Changes to a minibinder against a Listeria 3D domain-containing protein

The target is a 3D domain-containing protein from Listeria.

Target sequence: MQVNTEKINKTRDIKKSENSAENDWQTGEFTAYYPANNALQGGTVTAKGDNLCDSLYYHGYQIVAAPPEIPFDTILEIEVDGQVIKAIVRDRGGAIKGNKFDIAMSNKANAYEFGRKNGRWRIVE

Starting minibinder: ELEDSELTEEEDQEIYQAAKRFYRKNPYGSRNIYPDKDGYYVLMYDPNGDYENEQEFYFKTEAAAARWFYRNMVLPALAQ

All structures and binding outcomes described here are computed, not measured.

The first candidate, Tyr28Arg + Glu56Gln + Glu62Ser, ranks worse than the starting design. Binder loop residue Tyr28 only grazes the target, but Glu56 and Glu62 form salt bridges with target Arg116 and Lys108. Removing both charges may be the cost, though the candidate cannot be placed reliably.

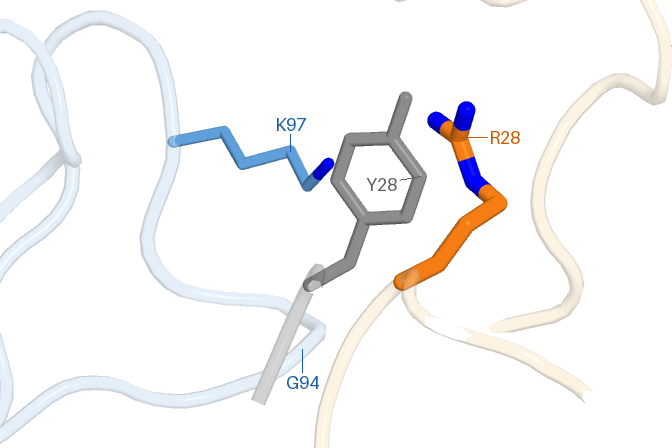
Tyr28Arg near target Gly94 and Lys97, with the old side chain gray, the new one orange and target residues blue. The close-ups each come from a single predicted structure, whose polar contacts are dashed; the text counts only contacts that most of the models share.

Tyr16Asp + Ile33Val also underperforms in silico. In the binder's first helix, Tyr16 hydrogen-bonds to target Asn37 and lies against Asn37, Asn38 and Gly42, while strand residue Ile33 meets target Leu40. Both replacements are smaller and probably cover less surface, but the binding mode is uncertain.

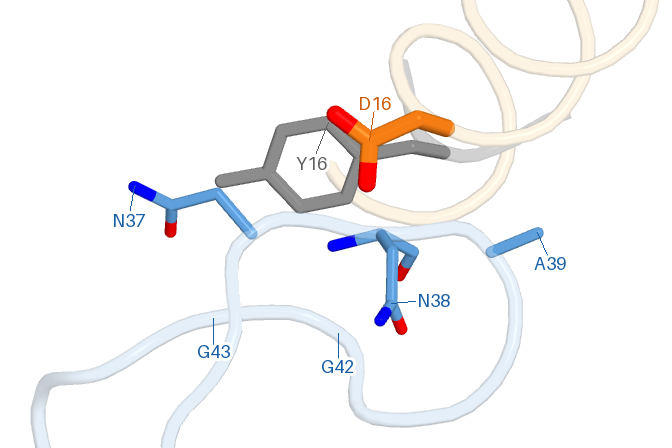
Tyr16Asp, overlaid on the earlier pose, beside target Asn37, Asn38 and Gly42.

Predicted affinity is lower for Tyr28Trp + Glu62Leu, which yields no dependable complex. Tryptophan enlarges the binder loop, and leucine, in the second helix, cannot reproduce Glu62's salt bridge to target Lys108 or its hydrogen bond to target Tyr112.

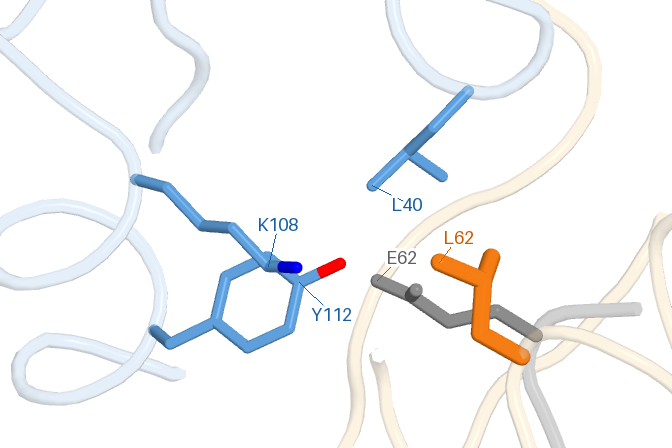
Glu62Leu with target Leu40, Lys108 and Tyr112.

Tyr16Ser + Tyr34Val ranks worse, with its placement unresolved. Binder strand residue Tyr34 rests against target Thr31, Ala95 and Asp102 and hydrogen-bonds to Asp102. Valine lacks both the reach and the hydroxyl, and serine removes the aromatic ring at position 16.

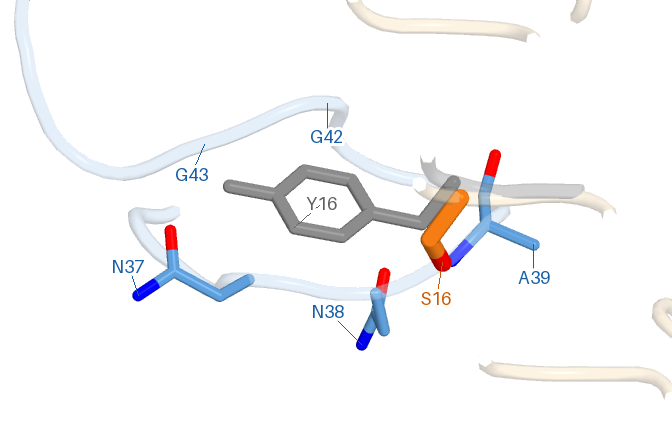
Tyr16Ser, overlaid on the earlier pose, beside target Asn37, Asn38 and Gly42.

Tyr28Gly + Tyr51Ser outperforms the starting design in silico and becomes the running best. Binder position 51 keeps only a slight contact with target Lys97, and Gly28 now skims target Val45 to Ala47, Asp91 and Arg92. Its neighbors gain hydrogen bonds: the Gly29 backbone to target Asp91, and Ser30 to target Asp102 and the Arg92 backbone. Glycine may let the loop settle closer, although neither change is tested alone.

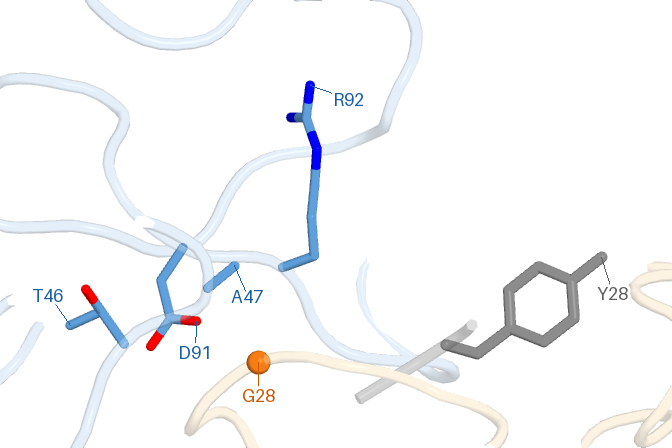
Tyr28Gly, with the old binder overlaid on the new pose, near target Thr46, Ala47, Asp91 and Arg92.

Gly29Ala + Asp50Asn + Glu62Arg ranks far worse than the running best and has no trustworthy pose. Binder Asp50 has no steady target contact to lose. Alanine may crowd the loop where Gly29 bonds to target Asp91, and arginine replaces the partner of target Lys108 with a like charge.

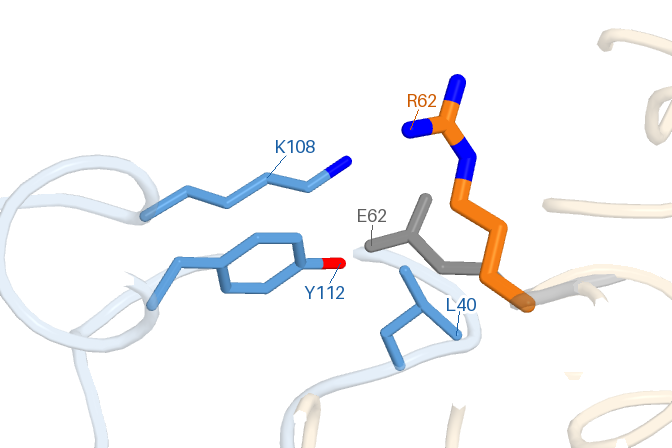
Glu62Arg, overlaid on the earlier pose, with target Leu40, Lys108 and Tyr112.

Pro27Ala + Leu43Ile + Ala66Thr ranks about the same and is not kept. Isoleucine preserves the binder strand's nonpolar contact with target Ala95, and positions 27 and 66 remain peripheral. Binder Glu62 stops leaning against target Tyr112, at no evident net cost.

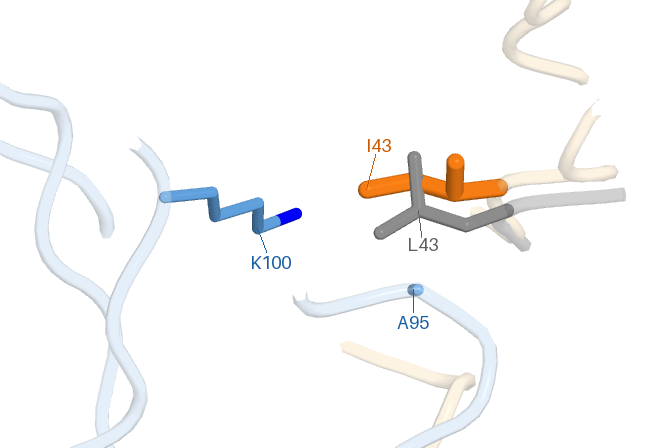
Leu43Ile beside target Ala95 and Lys100.

With Ser30Thr + Glu62Met, predicted affinity is far lower and the arrangement is uncertain. Threonine's extra methyl may disturb the binder loop's hydrogen bonds to target Arg92 and Asp102, while methionine cannot form the salt bridge to target Lys108.

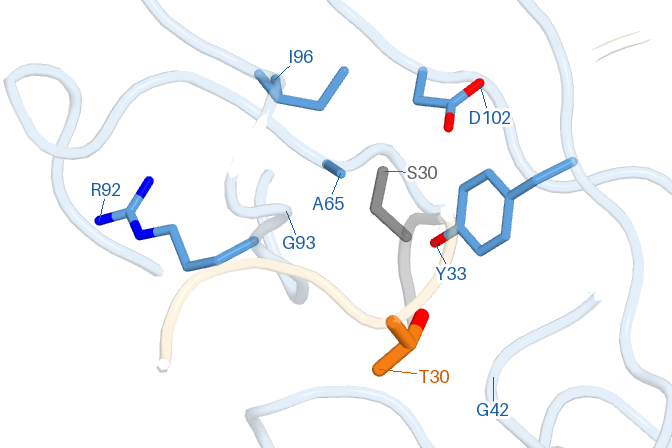
Ser30Thr, overlaid on the earlier pose, near target Tyr33, Arg92 and Asp102.

Glu54Lys ranks better and is carried forward. In the binder's third strand, this position trades a salt bridge with target Lys100 for one with target Glu29. Binder Asn32, Tyr34 and Tyr45 gain contacts with target Gly94, Lys100 and Lys97, respectively. As the only change, the charge reversal accounts for the gain, perhaps because the new pairing seats the sheet more snugly.

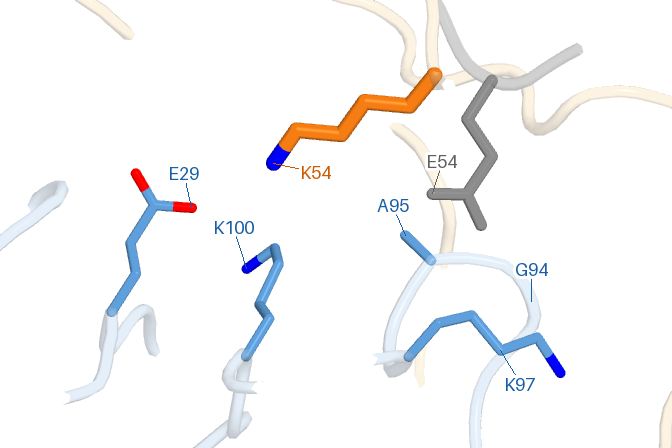
Glu54Lys with target Glu29, Lys97 and Lys100.

Asp36Gln + Ala66Trp underperforms by a wide margin in silico, without a reliable pose. Glutamine gives up binder Asp36's salt bridge to target Arg116. Tryptophan may be too large where the second helix passes target Ala39 and Leu40.

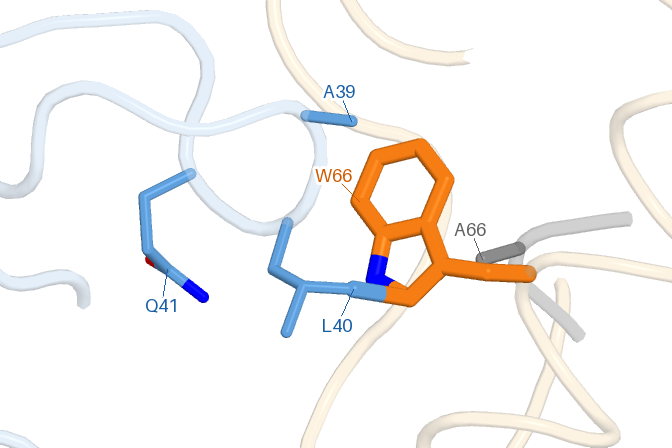
Ala66Trp near target Ala39, Leu40 and Gln41.

Tyr16Thr + Tyr40Ile + Tyr41Gln ranks far worse, and the binder shifts. Thr16 retains only target Asn38, Ile40 loses target Tyr112, and Gln41 hydrogen-bonds to Tyr112 instead of target Arg116. Binder Asp12 and Gln13 also lose their hold on target Asn37 to Ala39. New contacts, from binder Tyr34 to Arg116 and Ala66 to target Leu40, apparently cannot replace the lost aromatic anchors.

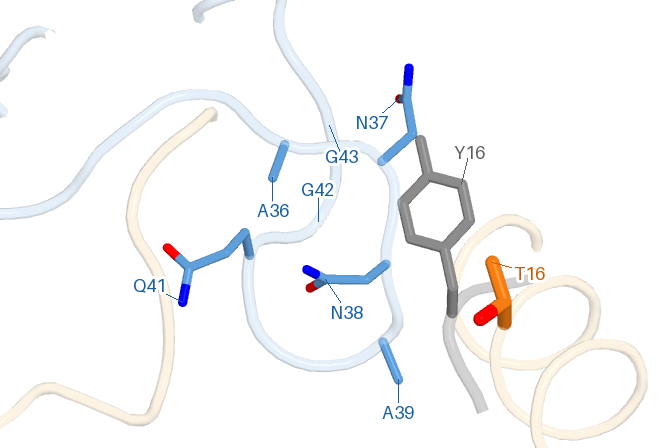
Tyr16Thr beside target Asn37, Asn38 and Gly43.

Predicted affinity is lower for Arg31Asn + Glu62Met. Binder loop residue Arg31 lies against target Leu40 and Gln41 and hydrogen-bonds to their backbone, whereas Asn31 here only brushes target Ala95. Met62 still meets Leu40 but loses the polar links to target Lys108 and Tyr112. Either loss could contribute.

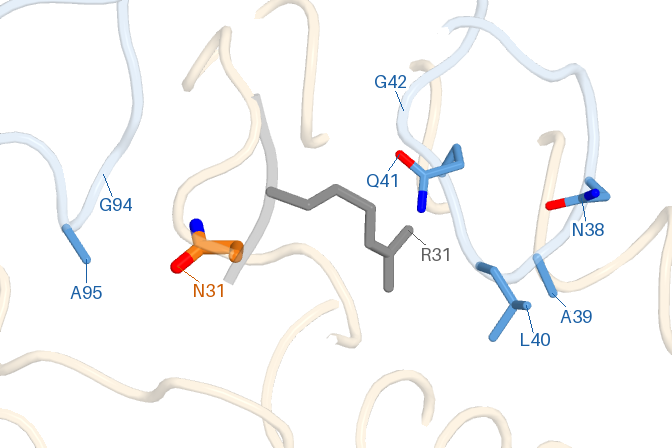
Arg31Asn near target Leu40, Gln41 and Ala95.

Leu7Ile + Gly28Val + Ser30Gly ranks far worse. Binder position 7 loses a marginal contact with target Ala39. More importantly, it seems, Gly30 forfeits the hydrogen bonds to target Arg92 and Asp102, and Val28 no longer reaches target Ala47 or Asp91.

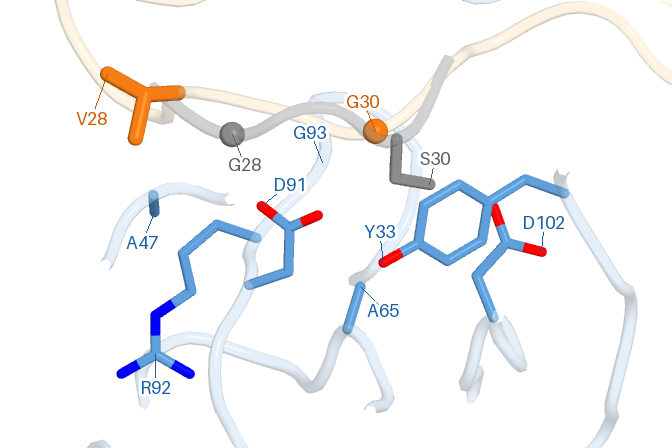
Ser30Gly and Gly28Val near target Asp91, Arg92, Gly93 and Asp102.

Ser5Lys + Tyr16Phe + Arg31Asn outperforms the running best in silico and replaces it. Binder position 5 stays out of steady contact. Phe16 loses the hydrogen bond to target Asn37 but covers Asn37, Asn38, Gly42 and Gly43, suggesting that the ring matters more than the hydroxyl. Asn31 now hydrogen-bonds along the backbone of target Ala39 to Gln41, so its fit seems to depend on the accompanying changes. Binder Asp12 gains contact with Ala39, and Asn32 bonds to the backbone of target Ala95.

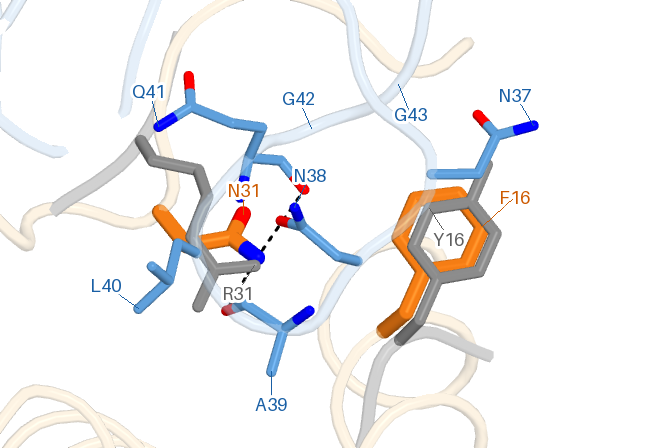
Arg31Asn and Tyr16Phe along target Asn37 to Gly43.

Glu56Met ranks far worse, and the complex becomes uncertain. This single change removes the salt bridge between the binder's third strand and target Arg116, suggesting that a nonpolar side chain of similar length cannot stand in for the carboxylate.

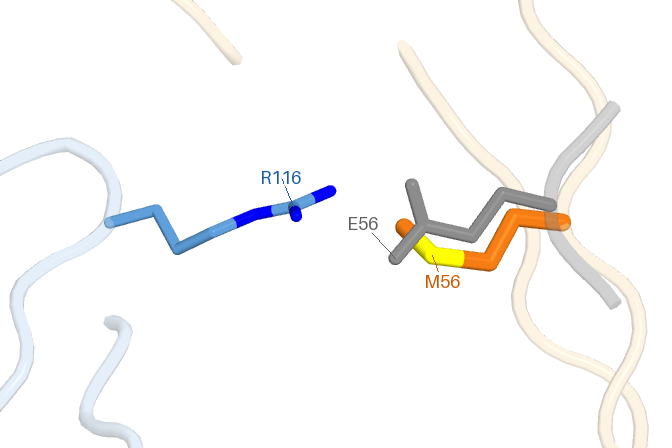
Glu56Met, overlaid on the earlier pose, beside target Arg116.

Predicted affinity is far lower for Gly29Phe + Glu56Gln. Binder Phe29 spreads over target Gly42 to Val45 and bonds to the Arg92 backbone, but loses glycine's hydrogen bonds to target Gly42 and Asp91. Binder Asp12 and Asn31 lose interactions with target Ala39, and Asn31 also its backbone bond to target Leu40. Gln56 reduces the Arg116 salt bridge to a hydrogen bond. Both changes may be costly.

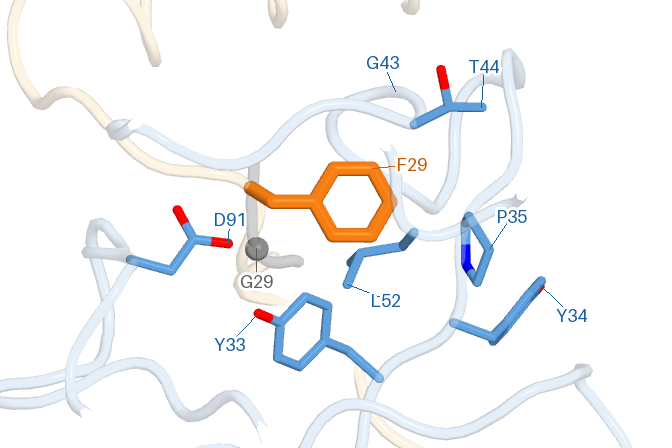
Gly29Phe near target Tyr33, Gly43, Thr44 and Asp91.

Ile15Leu + Gly29Asp likewise ranks far worse, with no dependable placement. Leucine reshapes the binder helix's contact with target Ala39. Aspartate adds bulk and negative charge where glycine's backbone bonds to target Asp91, which is plausibly the larger problem.

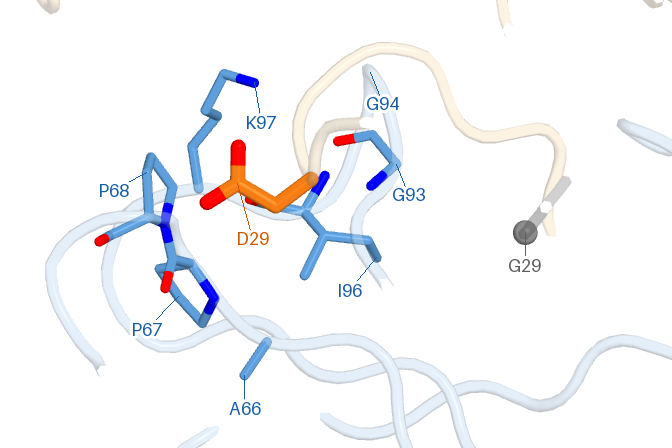
Gly29Asp, overlaid on the earlier pose, near target Gly93, Gly94 and Ile96.

The best design overall carries Ser5Lys + Tyr16Phe + Tyr28Gly + Arg31Asn + Tyr51Ser + Glu54Lys. It ranks far better than the starting design, and its interface is predicted with confidence.

Final sequence: ELEDKELTEEEDQEIFQAAKRFYRKNPGGSNNIYPDKDGYYVLMYDPNGDSENKQEFYFKTEAAAARWFYRNMVLPALAQ

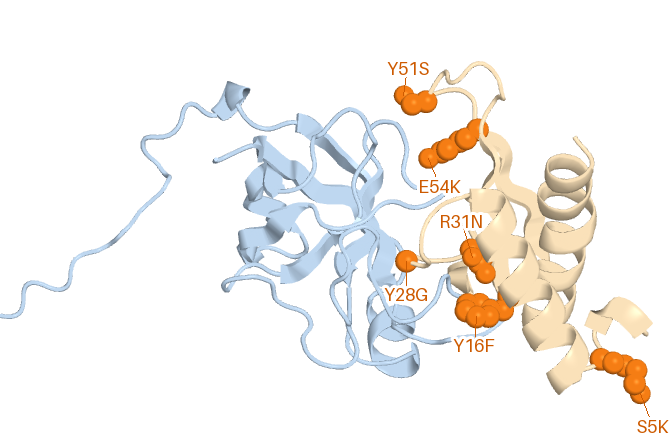
The final complex, with the target pale blue, the binder pale orange and side chains that differ from the start as orange spheres.

Against this target, the predictions favor a binder with an aromatic ring at position 16 over the target's Asn37 to Gly43 loop, supported by binder Asp12, Gln13 and Ile15. They favor a compact binder loop, with glycines at 28 and 29, serine at 30 and, in the final setting, asparagine at 31, hydrogen-bonding largely to target backbone. The binder's sheet retains tyrosines at 34, 40 and 41 against target Asp102, Tyr112 and Arg116, and aliphatic residues at 33 and 43 against target Leu40 and Ala95. Matched charges complete the interface: binder Lys54 with target Glu29, Glu56 with Arg116, and Glu62 with Lys108.

The predictions disfavor added bulk at binder positions 28 to 30, small residues in place of these aromatics, and loss of the acids at 56 and 62. Only the preferences at 54 and 56 rest on single changes; the others are inferred from contacts and combined changes.